Sequence changes in a nanobody against Ras suppressor protein 1

The target was Ras suppressor protein 1 (RSU1): SKSLKKLVEESREKNQPEVDMSDRGISSMLDVNGLFSLAHITQLVLSHNKLTTVPPNVAELKNLEVLNFFNNQIEELPTQISSLQKLKHLNLGMNRLNTLPRGFGSSRLLEVLELTYNNLNEHSLPGNFFYLTTLRALYLSDNDFEILPPDIGKLTKLQILSLRDNDLISLPKEIGELTQLKELHIQGNRLTVLPPELGNLDLTGQKQVFKAENNPWVTPIADQFQLGVSHVFEYIRSETYKYLYGRHMQANPEPPKKNNDKSKKISRKPLAAKNK

The starting nanobody, numbered sequentially rather than by an antibody scheme, was: QGQLVESGGGLVQPGGSLRLSCADAGDTFDLYAMAWYRQAPGKERELVARIYYEGRTNYADSVKGRFTISRDNAKSTLYLQMNSLKPEDTAMYYCAATLYKEWDLRPSEYDYWGQGTRVTVSA

The two are predicted to dock like this:
Amino acid sequence: SKSLKKLVEESREKNQPEVDMSDRGISSMLDVNGLFSLAHITQLVLSHNKLTTVPPNVAELKNLEVLNFFNNQIEELPTQISSLQKLKHLNLGMNRLNTLPRGFGSSRLLEVLELTYNNLNEHSLPGNFFYLTTLRALYLSDNDFEILPPDIGKLTKLQILSLRDNDLISLPKEIGELTQLKELHIQGNRLTVLPPELGNLDLTGQKQVFKAENNPWVTPIADQFQLGVSHVFEYIRSETYKYLYGRHMQANPEPPKKNNDKSKKISRKPLAAKNK
Amino acid sequence: QGQLVESGGGLVQPGGSLRLSCADAGDTFDLYAMAWYRQAPGKERELVARIYYEGRTNYADSVKGRFTISRDNAKSTLYLQMNSLKPEDTAMYYCAATLYKEWDLRPSEYDYWGQGTRVTVSA
């Protein structure tokens, strides 16, 4: 394989906009000589490395549209990450994040944010997180969310929202404001009821995906799932369900027990990075 | 989505070419990582080629240099251009998609599959 030095030199000499440094054992971006001088690049892949931090120097790569840190050991991000104003795709999956930096929501063009397999919860999101109104896909699977903040409704361009394998005990009514949503993945949580406002969405067609298995649904909802997703949506739109939902919320029942089994958090090990 | 539909298979002589297509009826095609897999009679399903959402590609050694994976996000279509075909390429070819995966995915980790299109390279 080419050395990191050769990859940098070739990108500079041939004006190559895409640089892939995946699976190179990189512990620090500062150790890659000349990396931050590549102001022309639009895509940088650093997946499957050993990064623990990202230096503020990442902001020098001002033309980046795709930045991929999948499967590292990143514990924190610099506030300067949000100064990447051309960034459309940011992958931070399989890292060690428990918070996002202040000002993270200042990215003006971000369309895809992958945060699967981190240690995030609802308190991990900075105050301006929901200013990311250009998002089309938000992947929060395999984190520690117990609630989804109501401000989720501000992300009106979302087409994919994955909340798989969290600890969610409820969904906010504002989920019903996501009128462009095509895929909603809520399987593997602690959900017992659905907000009636979810019925505002069209998630039952052939072009849509709604996955909700492995939740402790109350019997009336579980019965509808046995008939099919379309029956679930017809039911939650009904006045009968709105009444039952109101009674359920008034009763404020004890949430189902949280699964303490750490195997729920098992990262999916990469089989191996392959040659390009 | 939901629904992936392959086309373009057929019977071809050794050394010939075929172009497979995989159409996605859903509205989120450009958000998936996509792959072609194949399965010859009596063998396990194997990766042929993969393309990530950002355009990176990965090929099985047996097809490298002969096959090209590509995607057209405006048409929601995945392609496999197969040149210099050999009898060993005879198989059912499947397209697959996942919601954004970054590792060497096993078939069980793909979220969506097509029904396949048959390619036969006559000896």
């Amino acid at each position: 394989s080419k050395s990191l030095k050769k990859l940098v030199e070739e990108s500079r000499e041939k004006n190559q906009p895409e640089v892939d440094m995946s699976d190179r054992g990189i512990s620090s971006m500062l150790d890659v000589n000349g990396l931050f001088s590549l102001a022309h690049i639009t895509q940088l892949v650093l997946s499957h490395n050993k990064l623990t931090t990202v230096p503020p120097n990442v902001a020098e790569l001002k033309n980046l549209e795709v930045l991929n840190f999948f499967n590292n050991q990143i514990e924190e991000l610099p506030t300067q990450i949000s100064s990447l104003q051309k960034l459309k795709h940011l992958n931070l999956g399989m890292n060690r994040l428990n918070t996002l930096p202040r000002g993270f929501g200042s990215s003006r063009l971000l369309e895809v944010l992958e945060l699967t397999y981190n240690n995030l919860n609802e308190h991990s999101l900075p105050g301006n997180f929901f200013y990311l109104t250009t998002l089309r896909a938000l992947y929060l699977s395999d984190n520690d969310f117990e609630i989804l903040p109501p401000d989720i409704g501000k992300l009106t361009k979302l087409q994919i929202l994955s909340l798989r394998d969290n600890d969610l005990i409820s969904l906010p009514k504002e989920i019903g404001e996501l009128t462009q949503l095509k895929e909603l993945h809520i399987q593997g949580n602690r959900l017992t009821v659905l907000p009636p406002e979810l019925g505002n969405l069209d998630l039952t067609g052939q072009k849509q995906v709604f996955k909700a298995e492995n939740n402790p649904w109350v019997t009336p909802i579980a019965d509808q799932f046995q008939l099919g997703v379309s029956h679930v949506f017809e039911y939650i739109r009904s006045e009968t369900y709105k009444y039952l939902y109101g009674r359920h919320m008034q009763a404020n029942p004890e949430p189902p027990k949280k699964n303490n089994d750490k195997s729920k958090k098992i990262s999916r090990k990469p089989l191996a990075a392959k040659n390009k | 989505q939901g629904q992936l539909v392959e086309s373009g298979g057929g019977l071809v002589q050794p050394g010939g070419s075929l172009r497979l297509s995989c159409a996605d009826a859903g509205d989120t095609f450009d958000l998936y990582a996509m792959a072609w897999y194949r399965q010859a009679p009596g063998k396990e399903r194997e990766l042929v080629a993969r393309i990530y959402y950002e355009g990176r590609t990965n090929y099985a050694d047996s097809v490298k240099g002969r096959f090209t994976i590509s995607r057209d996000n405006a048409k929601s279509t995945l392609y496999l251009q197969m040149n210099s075909l050999k009898p060993e390429d005879t198989a059912m070819y499947y397209c697959a998609a996942t919601l954004y995966k970054e590792w060497d995915l096993r078939p069980s980790e793909y979220d969506y599959w097509g029904q396949g299109t048959r390619v036969t390279v006559s000896a």

All structures and binding effects described here were computed, not measured.

1. Once R106Y was made, the predicted interaction with the target stayed about as strong as in the starting design. In the binder's CDR3, R106 had no stable partner, whereas tyrosine hydrogen-bonded to target S267 and lay against L271. The pose shifted, however, and binder T28 and L31 lost contact with target Q159 and A137, respectively, so gains and losses may have cancelled. The starting design remained the parent sequence.

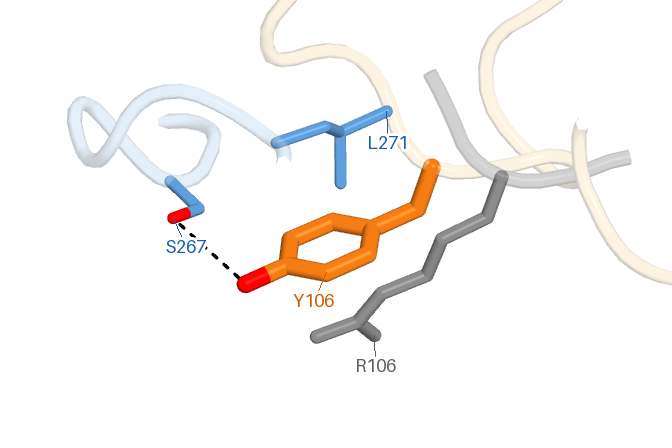
R106Y beside target S267 and L271, with the old side chain in gray, the new one in orange and target residues in blue. Each close-up shows one of several predicted models, with close polar atoms joined by dashes; the discussion ignores those that don't recur across predictions.

2. The E109Q variant was predicted to bind about as well as the parent sequence. Neither glutamate nor glutamine at this CDR3 position held a lasting contact with the target, which probably explains why removing the charge mattered little, even though the pose moved. The change was not kept.

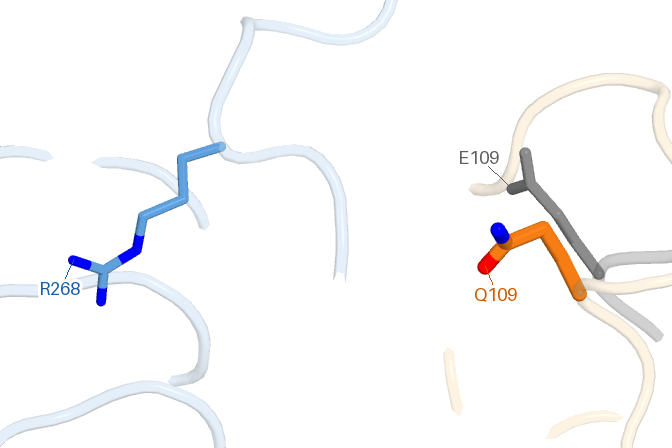
E109Q shown with target R268.

3. For E54L/K101T, the prediction was essentially no effect on binding. In CDR2, leucine gave up the backbone hydrogen bond between binder E54 and target Q43, stayed against target V66 and reached H89. In CDR3, threonine replaced a lysine that sat near the like-charged target R164, and it hydrogen-bonded to target N91. Relief of repulsion may have been offset by losses as the pose shifted. The parent sequence stood.

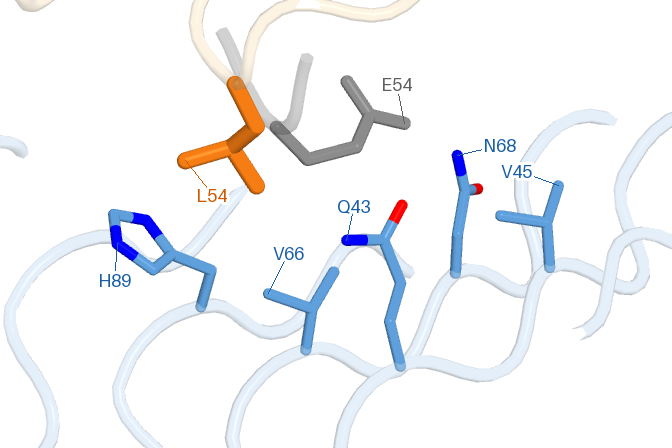
E54L among target Q43, V45, V66, N68 and H89.

4. Once Y52T/Y100E/K101T was introduced, the modelled interaction was slightly strengthened. Binder Y100 had rested on target N91, E114 and Y139, while glutamate instead formed a salt bridge with target R164. Binder T101 only grazed target N91 and L271, and CDR2 position 52 had no steady partner before or after. Exchanging a positive neighbour of R164 for a negative one plausibly helped, although no change was isolated. This candidate became the parent sequence.

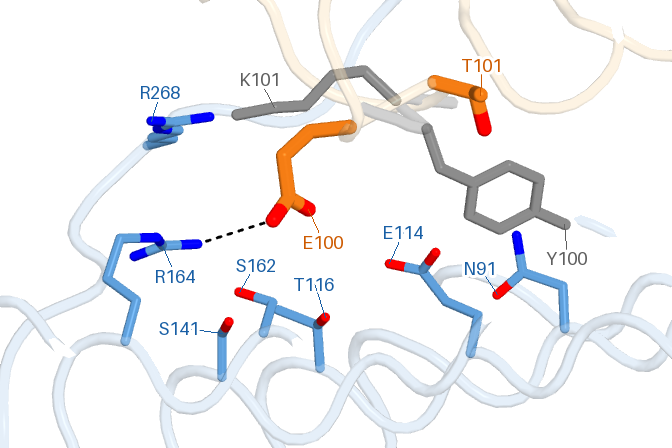
Y100E and K101T with target residues including N91, E114 and R164.

5. The E100F/W103P/D104W/L105D/R106L variant was predicted to be slightly better able to bind. In this rebuilt CDR3, F100 traded the salt bridge for packing against target R164 and R268. P103 lost the contacts of the old tryptophan, but W104 took up a similar role against target F70, M94, R268, K269 and L271. Binder D105 lost the leucine's contact with target R268, and position 106 stayed unengaged. Aromatic packing may have helped, but the pose moved and the credit could not be divided. All five changes entered the parent sequence.

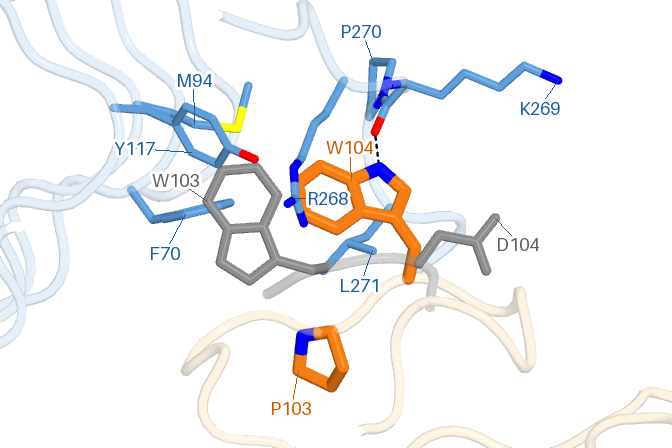
D104W and W103P with target residues including F70, M94, R268, K269 and L271.

6. For W104R, the computed verdict was little change in binding. Arginine lost the tryptophan's packing against target F70 and M94, kept L271, and hydrogen-bonded to the target backbone at S267 and K269. Polar bonds apparently made up for the missing ring, suggesting that tryptophan was not essential here. The parent sequence retained W104.

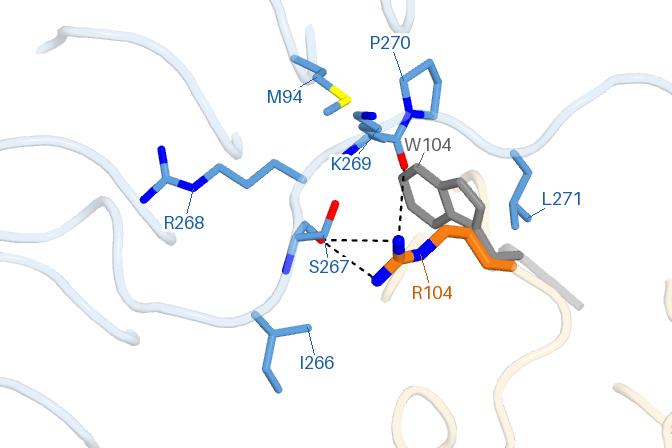
W104R with target M94 and the stretch from I266 to L271.

7. Once A97R/F100W/W104R was made, predicted binding was preserved at about the level of the parent sequence. In CDR3, R97 formed a salt bridge with target E183, where alanine had made no contact. Binder W100 lay against target F70, M94 and T116 instead of R164 and R268, and binder R104 kept only target L271. Binder Y112 lost its hydrogen bond to target E183, so the new bridge may simply have replaced an existing interaction. None of these changes was carried forward.

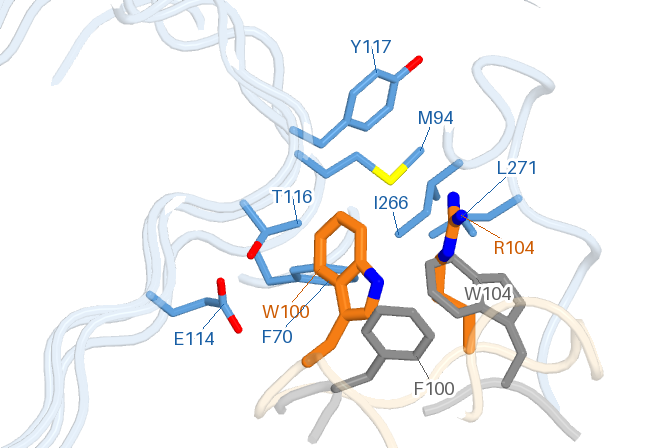
W104R and F100W with target residues including F70, M94, T116 and L271.

8. The R56F variant was expected to leave the nanobody less able to bind. Phenylalanine kept this CDR2 position's contact with target V45 and added Q43. Elsewhere, binder L99, F100 and T101 lost packing against target Y139, R164 and E114, respectively, and binder R50 came near the like-charged target K276. These wider costs seemed to outweigh the local gain, and R56 stayed.

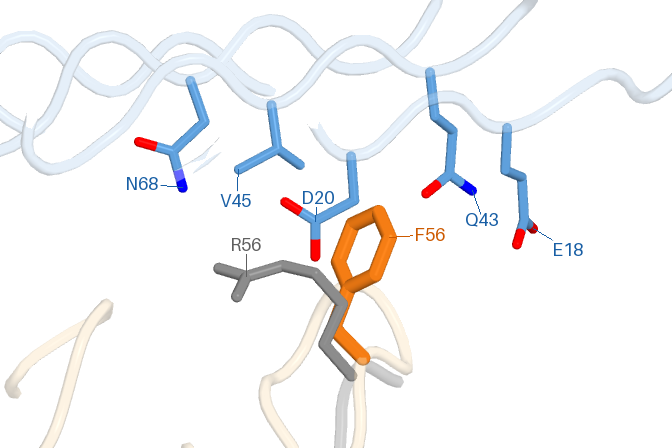
R56F with target E18, D20, Q43, V45 and N68.

9. For L31F, the prediction was enhanced binding. In CDR1, leucine had touched target R136, A137 and I160, and phenylalanine kept these while extending to V112 and Q159. The larger, flat ring probably covered this largely nonpolar patch more fully. The pose shifted, and the gain came despite the loss of a salt bridge between binder D27 and target K182. This candidate became the parent sequence.

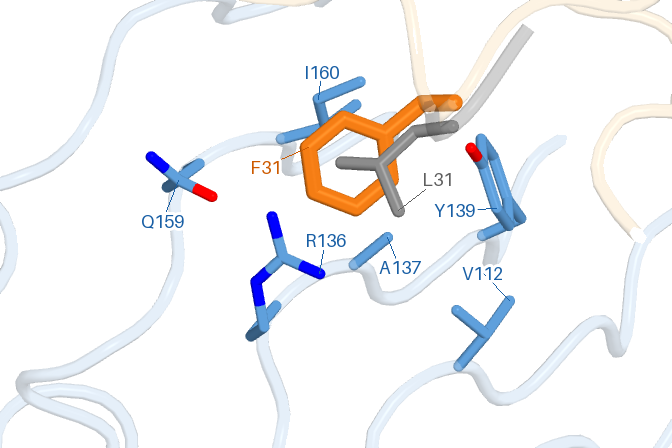
L31F with target V112, R136, A137, Y139, Q159 and I160.

10. Once T28R/E109W was made, the modelled interaction was undermined. In CDR1, R28 replaced threonine's hydrogen bond to target E183 with a salt bridge and bonded to the backbone of target K207. In CDR3, E109 had only brushed target I266, whereas tryptophan lay against F70, Y117 and L271. As the pose moved, binder Q1 and Y32 lost interactions with target E183, and binder F31 lost target Q159. That disruption may have been the cost, but neither change could be blamed alone. Both were dropped.

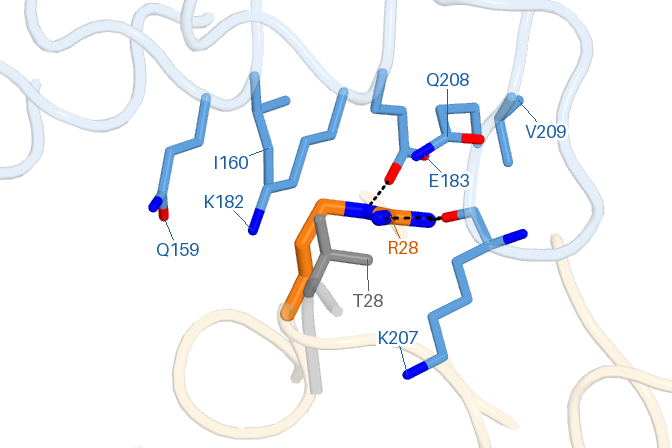
T28R with target residues including I160, K182, E183 and K207.

11. The F31L/F100W/W104R variant was computed to be about as able to bind as the parent sequence. Binder L31 no longer reached target V112 or Q159, binder W100 exchanged target F70 for T116 and R268, and binder R104 held target L271 but not K274. The salt bridge from binder D27 to target K182 returned. Since leucine had fared worse than phenylalanine when compared alone, the CDR3 changes may have compensated. The parent sequence was unchanged.

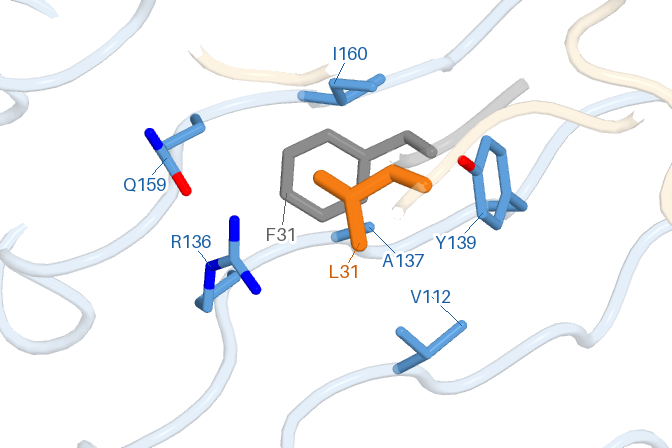
F31L with target V112, R136, A137, Y139, Q159 and I160.

12. For L99M/F100W/W104R, the predicted effect on binding was negligible. Within CDR3, M99 kept the leucine's contacts with target Y139 and H185 but lost I160. Binder W100 added target R268 to F70, and binder R104 lost target K274 while hydrogen-bonding to the backbone of L271. These modest trades appeared to balance, and the candidate was set aside.

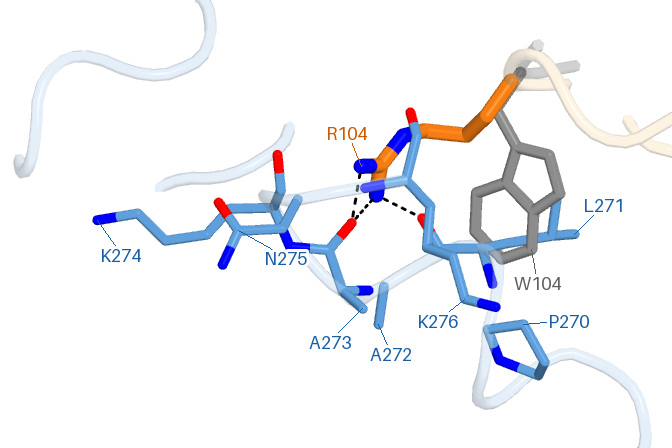
W104R beside the target stretch from P270 to K276.

13. Once F31L/F100W/W104Y was made, the predicted interaction was slightly weakened. Binder L31 again lost target V112 and Q159, binder W100 moved from target F70 to Y117 and R268, and binder Y104 touched only target L271. This candidate differed from candidate 11 only at position 104, hinting that arginine suited this background a little better than tyrosine, though the contacts did not show why. It was not adopted.

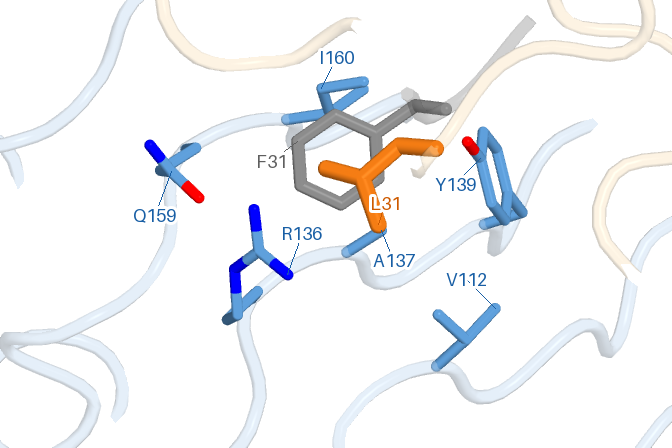
F31L shown among target V112, R136, A137, Y139, Q159 and I160.

14. The F31I variant was predicted to leave the nanobody far less able to bind. Isoleucine kept target R136, A137 and I160 but lost V112 and Q159, while binder Q1 and T28 lost hydrogen bonds to target E183. Leucine had touched the same residues at much less cost, so the contacts at position 31 did not explain the size of the drop. Isoleucine branches next to the backbone and may have fitted CDR1 poorly. F31 was retained.

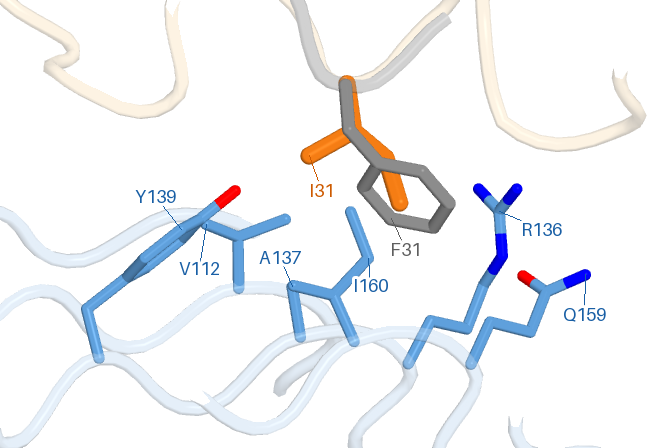
F31I with target V112, R136, A137, Y139, Q159 and I160.

The best design overall was candidate 9, which was predicted to bind far better than the starting nanobody, with a confidently modelled interface. It carried L31F/Y52T/Y100F/K101T/W103P/D104W/L105D/R106L and had this sequence: QGQLVESGGGLVQPGGSLRLSCADAGDTFDFYAMAWYRQAPGKERELVARITYEGRTNYADSVKGRFTISRDNAKSTLYLQMNSLKPEDTAMYYCAATLFTEPWDLPSEYDYWGQGTRVTVSA

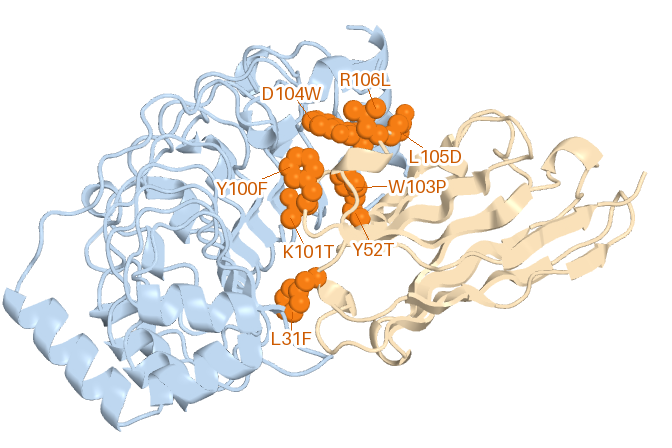
The whole final complex, with the target in pale blue, the binder in pale orange and side chains that differ from the start as orange spheres.

Against this target, the predictions most clearly favored phenylalanine at binder position 31, spanning target V112, R136, A137, Q159 and I160. Polar interactions surrounded it: the acidic binder residues D27 and D30 paired with target K207 and R136, and binder Q1, T28 and Y32 hydrogen-bonded to target E183. In CDR2, the aromatic Y53 covered target H89 and V112, and arginine was preferred to phenylalanine at binder position 56, beside target V45.

In CDR3, the favored design placed hydrophobic L99 against target Y139, I160 and H185, and aromatic F100 against target F70. Small, neutral T101 bonded to target N91 and E114, and binder E102 bonded to target N68. Binder position 104 accepted either tryptophan or arginine against target L271. Most of these CDR3 features were retained from the start or changed in groups, so their individual worth was less certain. The predictions argued against isoleucine at position 31, and against R56F and the T28R/E109W pair, which added local contacts while disturbing established ones.